This site on a DUF5348 domain-containing protein from Bacillota asks a binder to handle charge and hydrophobic surface together. Its strands mix arginines, lysines and an aspartate with tyrosine, valine and leucine, and its loops add further acidic and nonpolar side chains. Covering the nonpolar groups risks stripping water from the charged ones, which then need new partners.

Target sequence: MYEGNPADLRMVKLISADAVLDEAIHKCQVFKYDMEEDFIYLELKENDLTTISLDAKYRCYIATRNELLCCTGVVKERFHSEDGNMLVFRIENGFYTISDGDGIEKNM

Starting antibody Fv: VH: QVQLQESGPGLVKPSQTLSLTCSFSGFSLDSDAGAVGWIRQPSGKGLEWLAHIYWGGGTSYNPSLKSRLTISKDTSKNQVSLKITSVTAADTAVYFCAHAFDIALGFDYWGQGTLVTVSS VL: DIQMTQSTSSLSASVGDRVTITCRASQSITNNLNWYQQKPGKAVKLLIYYAQYLKSGVPSRFSGSGSGTDYTLTISSLQQEDFATYFCQQSLSYPFTFGQGTKLEIK

Co-folded model of the target and the binder:
């Protein structure tokens, strides 16, 4: 599900208090979604995996035909493979959308 | 209902510090992902992003203005403040504060704006 | 900085018209593009985010499209309340930048 879809990754919180927040949008593609384990395997479209922190929360945005799906989580692993620069992203709170004001209700 | 309202001095003399306050309701500054930002619009001109502050406390500033800007929050009062030092006539504008659920997806709620004039 | 250009500063149209407003970025922004509506004395309103997704509560006559550097906002059947100034804004990289605006006026 969602395999091949464009996905963006944006840092929303540092777990460590010692660094400047990375404000870049990191372009990815969904390689595999493991629904039972709540992992997304993302292919990073950048050459340098170290731009992605293992000590931060990210928001992941998956572009679909009719809606932008959002989830929040952490990158558990980053590695090079024959399939590309890979990230293992653990989802913490399921998917949600922005279009109906869900984020505003969440922030209340 | 999400609401934001700007307050400011109206008139400021050149070289002084401009202080603005955004008072808001209908959301909390305690979430990790949301932000409040400041955007300004000189008369008859376009919009310029100035700064934003995340609920988690992180801040971002327009690089061209960073040395003169300070954004801060007071979560107990539901307020976000912006200071601009050493103002000139170029700082005359309507100043908006605005909410973003996610800064990458735009500012979803704005205040009505407050006019600040820098005049000697 | 990424420059956002709205080549038309003012556009005249009649109620019922189909209206298209364009926005061009100085480099690819990969759909990180938002559209806003501004009326004098009113709060600015977010219409479209991520190039194509409609903000909750915005009428379905509004739509967004485009990719890469070229983006459009379309109003399929113009209503009286749609006369306003429209801005695009890129959210790919800081500083976030806006187009100069397109003022939509009654013909």
């Amino acid at each position: 599900m969602y395999e091949g879809n464009p996905a963006d990754l944006r840092m929303v919180k540092l777990i460590s208090a010692d660094a400047v927040l990375d404000e870049a949008i990191h372009k990815c593609q969904v390689f595999k979604y493991d629904m039972e384990e709540d992992f997304i395997y993302l292919e990073l479209k950048e050459n340098d995996l170290t731009t992605i922190s293992l000590d931060a929360k990210y928001r992941c945005y998956i572009a679909t035909r009719n809606e932008l799906l959002c989830c929040t989580g952490v990158v558990k692993e980053r590695f090079h493979s024959e399939d590309g620069n890979m990230l293992v992203f653990r989802i913490e709170n399921g998917f949600y959308t922005i279009s109906d004001g869900d984020g505003i209700e969440k922030n209340m | 209902q999400v609401q934001l309202q700007e307050s400011g001095p109206g008139l400021v003399k050149p070289s002084q510090t401009l202080s603005l306050t955004c008072s808001f309701s209908g959301f909390s500054l305690d979430s990790d992902a949301g932000a409040v930002g400041w955007i300004r619009q000189p008369s008859g001109k376009g919009l310029e992003w100035l700064a934003h502050i995340y609920w988690g406390g992180g801040t971002s500033y327009n690089p061209s203005l960073k040395s003169r800007l300070t954004i801060s929050k007071d979560t107990s009062k539901n307020q976000v403040s912006l200071k601009i030092t050493s103002v000139t006539a170029a700082d005359t504008a309507v100043y908006f504060c605005a909410h973003a659920f996610d800064i990458a997806l735009g500012f979803d709620y704005w205040g009505q704006g407050t006019l600040v004039t820098v005049s000697s | 900085d990424i420059q956002m250009t709205q080549s038309t500063s003012s556009l005249s149209a009649s109620v019922g018209d189909r209206v298209t407003i364009t926005c061009r970025a100085s480099q690819s922004i990969t759909n990180n593009l938002n559209w806003y509506q501004q009326k004098p004395g009113k709060a600015v309103k977010l219409l479209i985010y991520y190039a194509q997704y409609l903000k909750s509560g915005v009428p379905s006559r509004f739509s967004g499209s485009g990719s890469g550097t070229d983006y459009t906002l379309t109003i399929s059947s113009l209503q009286q309340e749609d006369f306003a100034t429209y801005f695009c804004q890129q959210s790919l990289s800081y500083p976030f930048t806006f187009g100069q605006g397109t003022k939509l006026e009654i013909k």

The structures and binding outcomes described here all come from computational prediction, not measurement. HC and LC mark the binder's heavy and light chains, numbered sequentially along each chain. Each mutant is built on, and compared with, the working design, meaning the best so far.

## Mutant 1

HC F101W + LC Y53F is predicted to bind much more weakly than the starting design. HC F101, in CDR-H3, lies against target R59, Y96 and I98. LC Y53, in CDR-L2, covers target N66, E67 and L68 and hydrogen bonds to the backbone of target T64. The mutations enlarge one ring and take the hydroxyl off the other, but the mutant cannot be placed reliably, so its contacts are unknown.

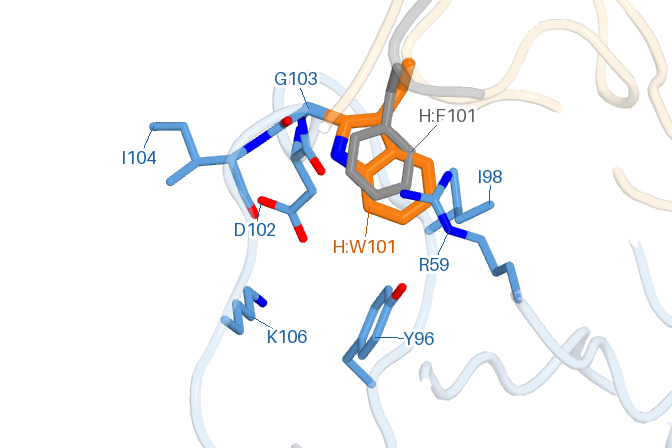
HC F101W near target R59, Y96 and I98, with the old side chain gray, the new one orange and target residues blue. Throughout, dashed lines are the polar contacts of just the one model drawn; the text goes by what most predictions agree on, which may be fewer bonds.

## Mutant 2

With HC D102Y + LC Y53K + LC Y94R, predicted binding is again much weaker. HC D102 forms a salt bridge with target R59 and a hydrogen bond with target Y61, and tyrosine cannot supply its charge. The LC Y53 ring also goes. Arginine at LC 94 could in principle pair with target E23, which the tyrosine touches, but no trustworthy pose emerges to show this.

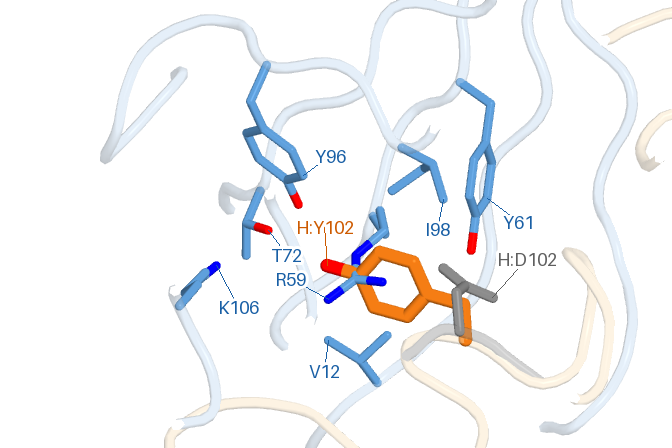
HC D102Y, overlaid on the earlier pose, near target R59, Y61 and Y96.

## Mutant 3

HC H99T + LC K55D is also predicted to bind much more weakly. The original residues only graze target I104 and S99, respectively, and the mutant's placement is uncertain. Such faint contacts do not explain the loss.

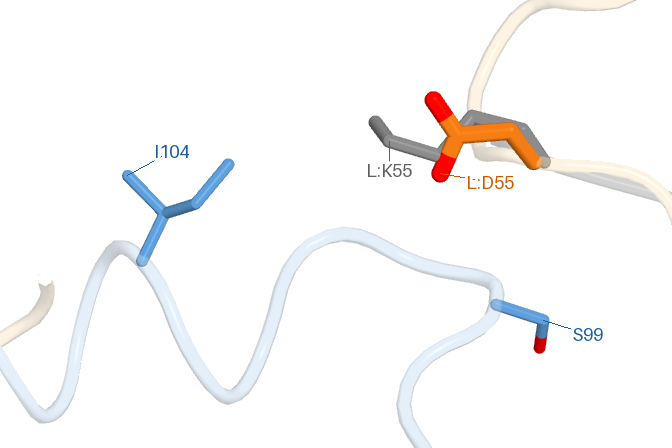
LC K55D, overlaid on the earlier pose, with target S99 and I104.

## Mutant 4

Combining HC G26P + LC Y53W greatly weakens predicted binding. HC G26 in CDR-H1 merely brushes target I104 and M108, but proline restricts a backbone that glycine leaves flexible. Tryptophan may also be unable to reproduce the bond from LC Y53 to target T64. Without a dependable pose, both ideas remain conjecture.

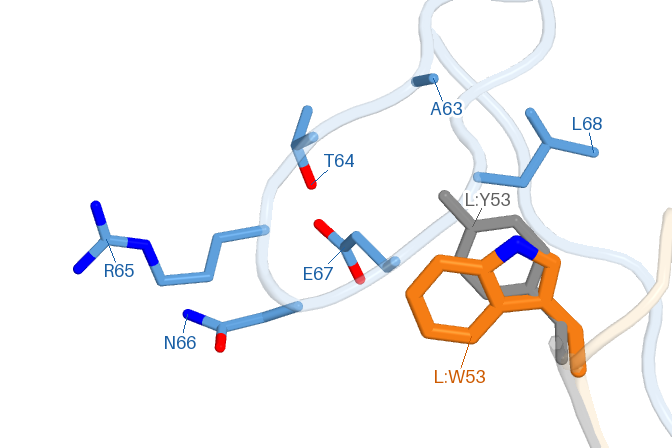
LC Y53W beside target T64, N66, E67 and L68.

## Mutant 5

HC A104I + LC Y94T is predicted to bind much more tightly and becomes the working design. In CDR-H3, alanine touches only target R10, whereas isoleucine also reaches target I25 and Y61. In CDR-L3, threonine gives up most of the tyrosine's contact with target E23. Better nonpolar packing is a plausible cause, though the mutations are not separated. The pose also shifts: HC F101 now lies against target G101 and G103, and HC Y54 hydrogen bonds to target E23.

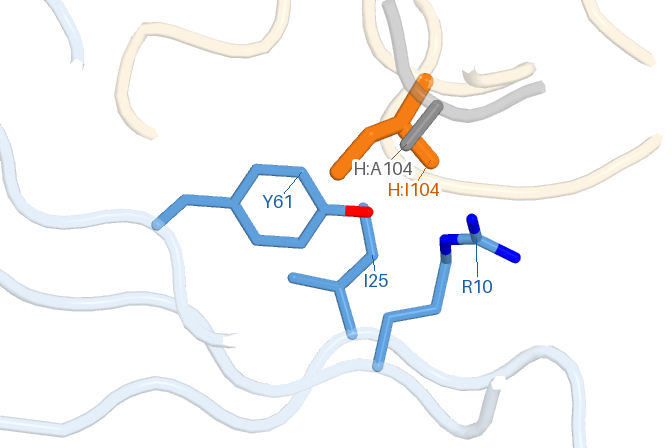
HC A104I among target R10, I25 and Y61.

## Mutant 6

HC Y54F + HC F101Y is predicted to bind more weakly. Lacking a hydroxyl, HC F54 in CDR-H2 loses the bond to target E23 and rests on target L21. HC Y101 spreads across target R59, Y96, I98, D102 and G103, and its backbone bonds to target R59. The lost bond to the glutamate may outweigh this broader packing.

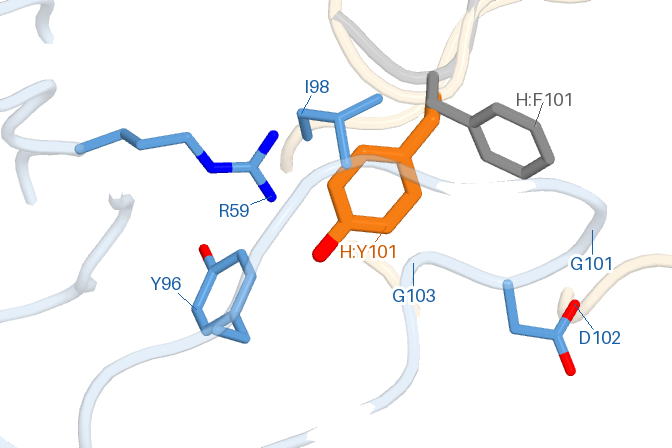
HC F101Y with target R59, Y96, I98 and G103.

## Mutant 7

Predicted binding tightens with HC G58D + HC F101W, and both mutations are carried forward. HC D58 meets target L21, where glycine has no steady contact. HC W101 lies against target I98 and G103 and hydrogen bonds to the backbone of target D102, while HC A33 picks up target V12. An indole offers both a broad face and a hydrogen bond donor, which may suit this loop. Since mutant 1 carries the same tryptophan, the loss there probably reflects LC Y53F or the earlier pose.

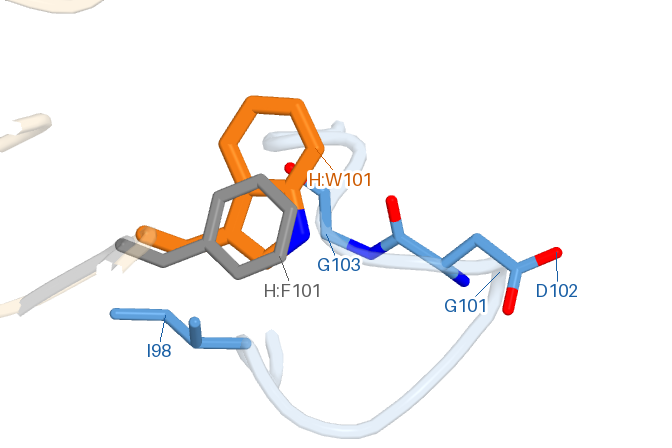
HC F101W beside target I98, G101, D102 and G103.

## Mutant 8

LC Q52R + LC K55R leaves predicted binding about the same, so the working design stays. Both original CDR-L2 residues have only glancing contact with the target. LC R52 now hydrogen bonds to the backbone of target T64, and LC R55 leans on target D100. The cost of ordering two long side chains may offset these gains.

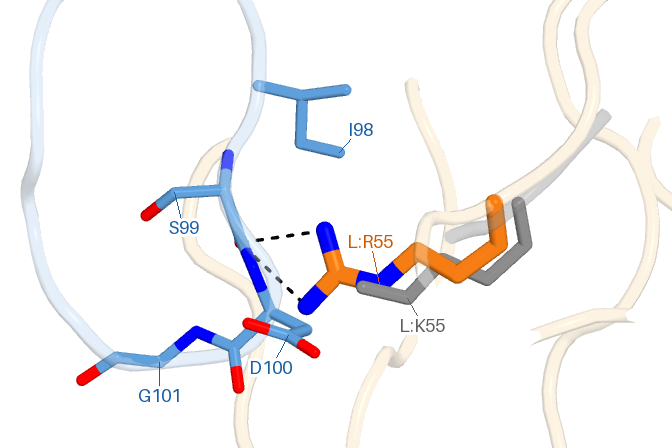
LC K55R near target I98, S99, D100 and G101.

## Mutant 9

HC S60R + HC L105F + LC L92V is predicted to bind much more weakly. Arginine turns the serine's hydrogen bond with target E23 into a salt bridge, but HC H52 and HC Y54 both lose their bonds to that glutamate. HC F105 touches the same target Y61, L68 and I98 as leucine, and the shorter LC V92 scarcely reaches target I25. One salt bridge may be a poor trade for three hydrogen bonds, although either packing change could contribute.

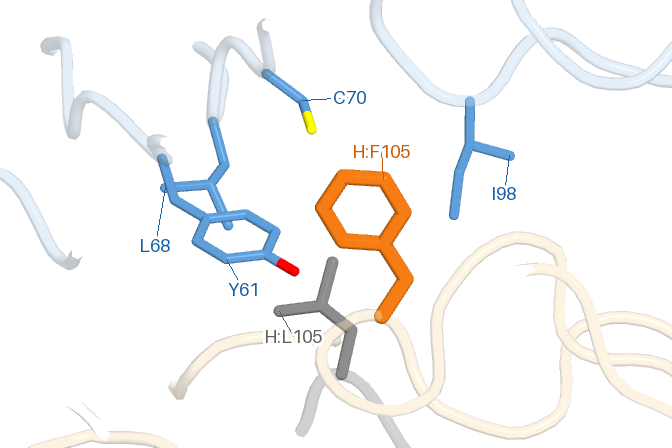
HC L105F among target Y61, L68, C70 and I98.

## Mutant 10

For HC H52F + HC Y54H, the prediction is much weaker binding. Both original residues hydrogen bond to target E23, and neither replacement holds a steady target contact. HC D32 also loses its salt bridge with target K13. LC T94 gains a bond to target E23, but this apparently cannot substitute for the two CDR-H2 donors.

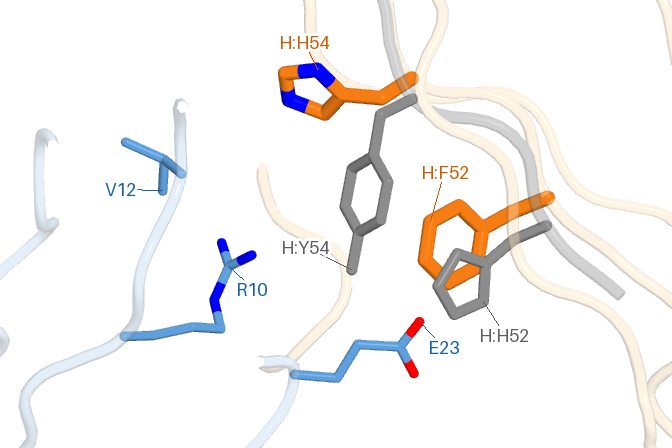
HC H52F + HC Y54H with target R10, V12 and E23.

## Mutant 11

HC S31N + HC A33G + LC Q52R is predicted to bind more tightly, and all three join the working design. HC N31 hydrogen bonds to target R59, which serine only grazes. HC G33 largely releases target V12, while neighbouring HC D32 takes up that contact, bonds to target R59 through its backbone and loses its salt bridge with target K13. LC R52 bonds to the backbone of target T64 and R65, and HC V2 meets target I104. The lack of benefit from LC Q52R in mutant 8 suggests that CDR-H1 matters here, though no mutation is isolated.

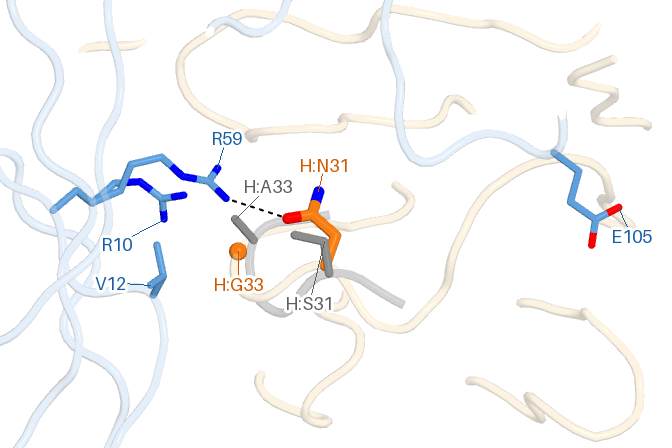
HC S31N + HC A33G near target R10, V12 and R59.

## Mutant 12

HC I104V + LC Y50F sharply weakens predicted binding. Valine keeps target R10 and I25 but no longer reaches target Y61. Phenylalanine stays on target L68 but loses the hydrogen bond and packing with target D8. The bond from HC N31 to target R59 also disappears. Each mutation removes a single heavy atom, suggesting that at least one of these positions needs a close fit.

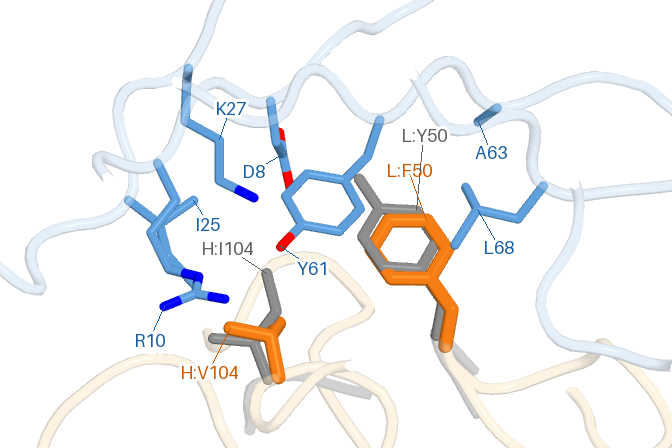
HC I104V + LC Y50F with target D8, R10, I25, Y61 and L68.

## Mutant 13

The HC I104L + HC L105V + LC Y53D mutant is predicted to bind much more weakly. No reliable pose is found, so only the old contacts offer clues. The HC mutations reshape two side chains that lie against target Y61, and aspartate replaces a ring with a negative charge near target E67. Poor packing and repulsion are both plausible.

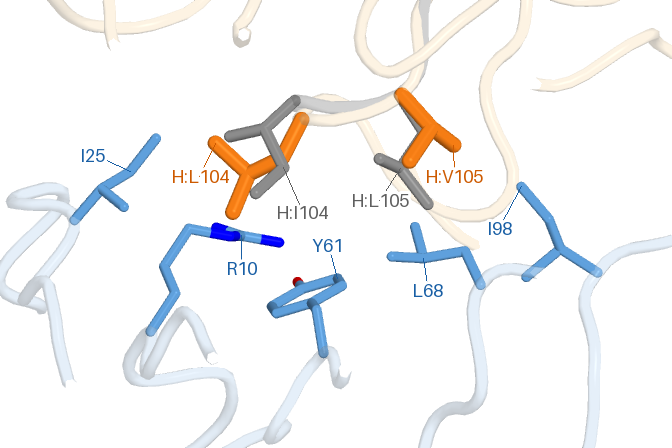
HC I104L + HC L105V, overlaid on the earlier pose, with target I25, Y61, L68 and I98.

## Mutant 14

With HC S28Q + HC S60H, the design is predicted to bind more weakly. HC S28 sits against target G103, joined by a hydrogen bond between their backbones, whereas glutamine makes no lasting contact. HC V2 and HC Y109 also release target I104. HC H60 keeps the bond to target E23 and adds packing, so the loss may arise around the target's C-terminal loop.

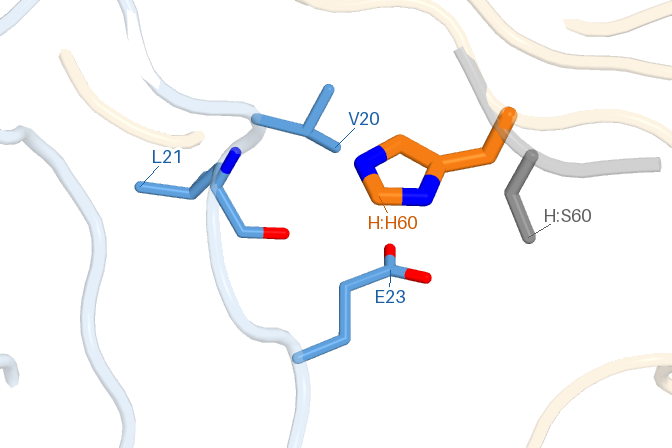
HC S60H beside target V20, L21 and E23.

## Mutant 15

HC S60H + LC L92I is predicted to bind much more weakly. Histidine again bonds to target E23, but isoleucine only skims target I25, where leucine packs. HC D32 loses its contacts with target V12 and R59, and HC V2 leaves target I104. As in mutant 9, a beta-branched residue at LC 92 may fit poorly, but both mutants also replace HC S60.

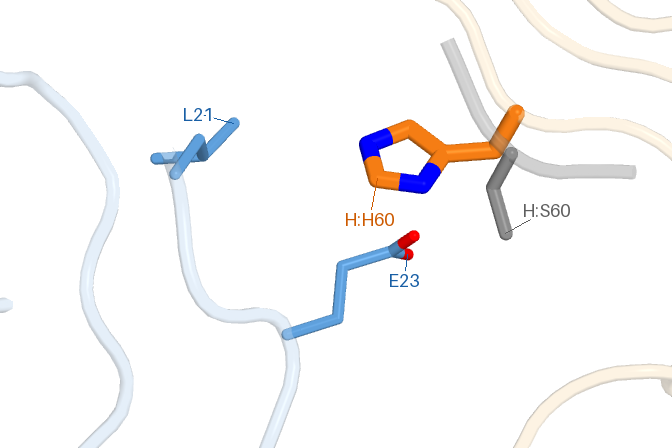
HC S60H with target L21 and E23.

## The final design

The best design is mutant 11, predicted to bind much more tightly than the start. It carries HC S31N + HC A33G + HC G58D + HC F101W + HC A104I + LC Q52R + LC Y94T.

Final sequence: VH: QVQLQESGPGLVKPSQTLSLTCSFSGFSLDNDGGAVGWIRQPSGKGLEWLAHIYWGGDTSYNPSLKSRLTISKDTSKNQVSLKITSVTAADTAVYFCAHAWDIILGFDYWGQGTLVTVSS VL: DIQMTQSTSSLSASVGDRVTITCRASQSITNNLNWYQQKPGKAVKLLIYYARYLKSGVPSRFSGSGSGTDYTLTISSLQQEDFATYFCQQSLSTPFTFGQGTKLEIK

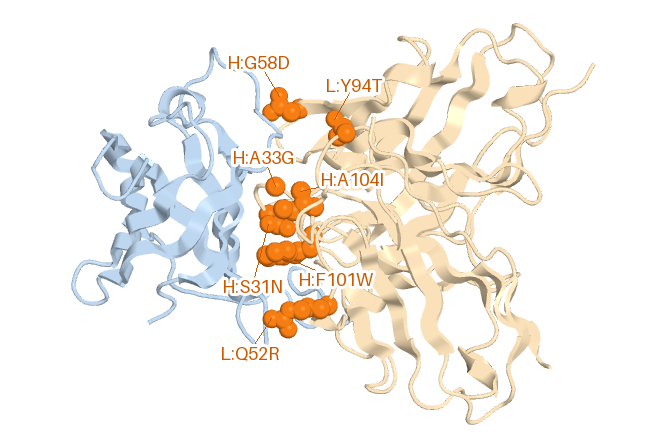
The final complex, with the target pale blue, the binder pale orange and side chains that differ from the start as orange spheres.

## What this target wants

Because every mutant combines mutations, preferences at single positions are inferences. In CDR-H3, the predictions favor isoleucine at HC 104 against target R10, I25 and Y61, leucine at HC 105 against target Y61, L68 and I98, and tryptophan at HC 101 over target R59, Y96 and I98. Among these nonpolar groups, HC D102 balances target R10 and R59.

Around that core, they favor well-placed hydrogen bond donors: HC H52, Y54 and S60 for target E23, HC N31 for target R59, LC Y50 for target D8, and LC Y53 for the backbone of target T64. Serine at HC 28 and leucine at LC 92 preserve contacts with target G103 and I25, respectively.

The predictions disfavor removing those tyrosine hydroxyls, enlarging HC S60, and shortening or rebranching the aliphatic side chains at HC 104, HC 105 and LC 92. They generally favor added contact that leaves the core packing and the donors around target E23 in place.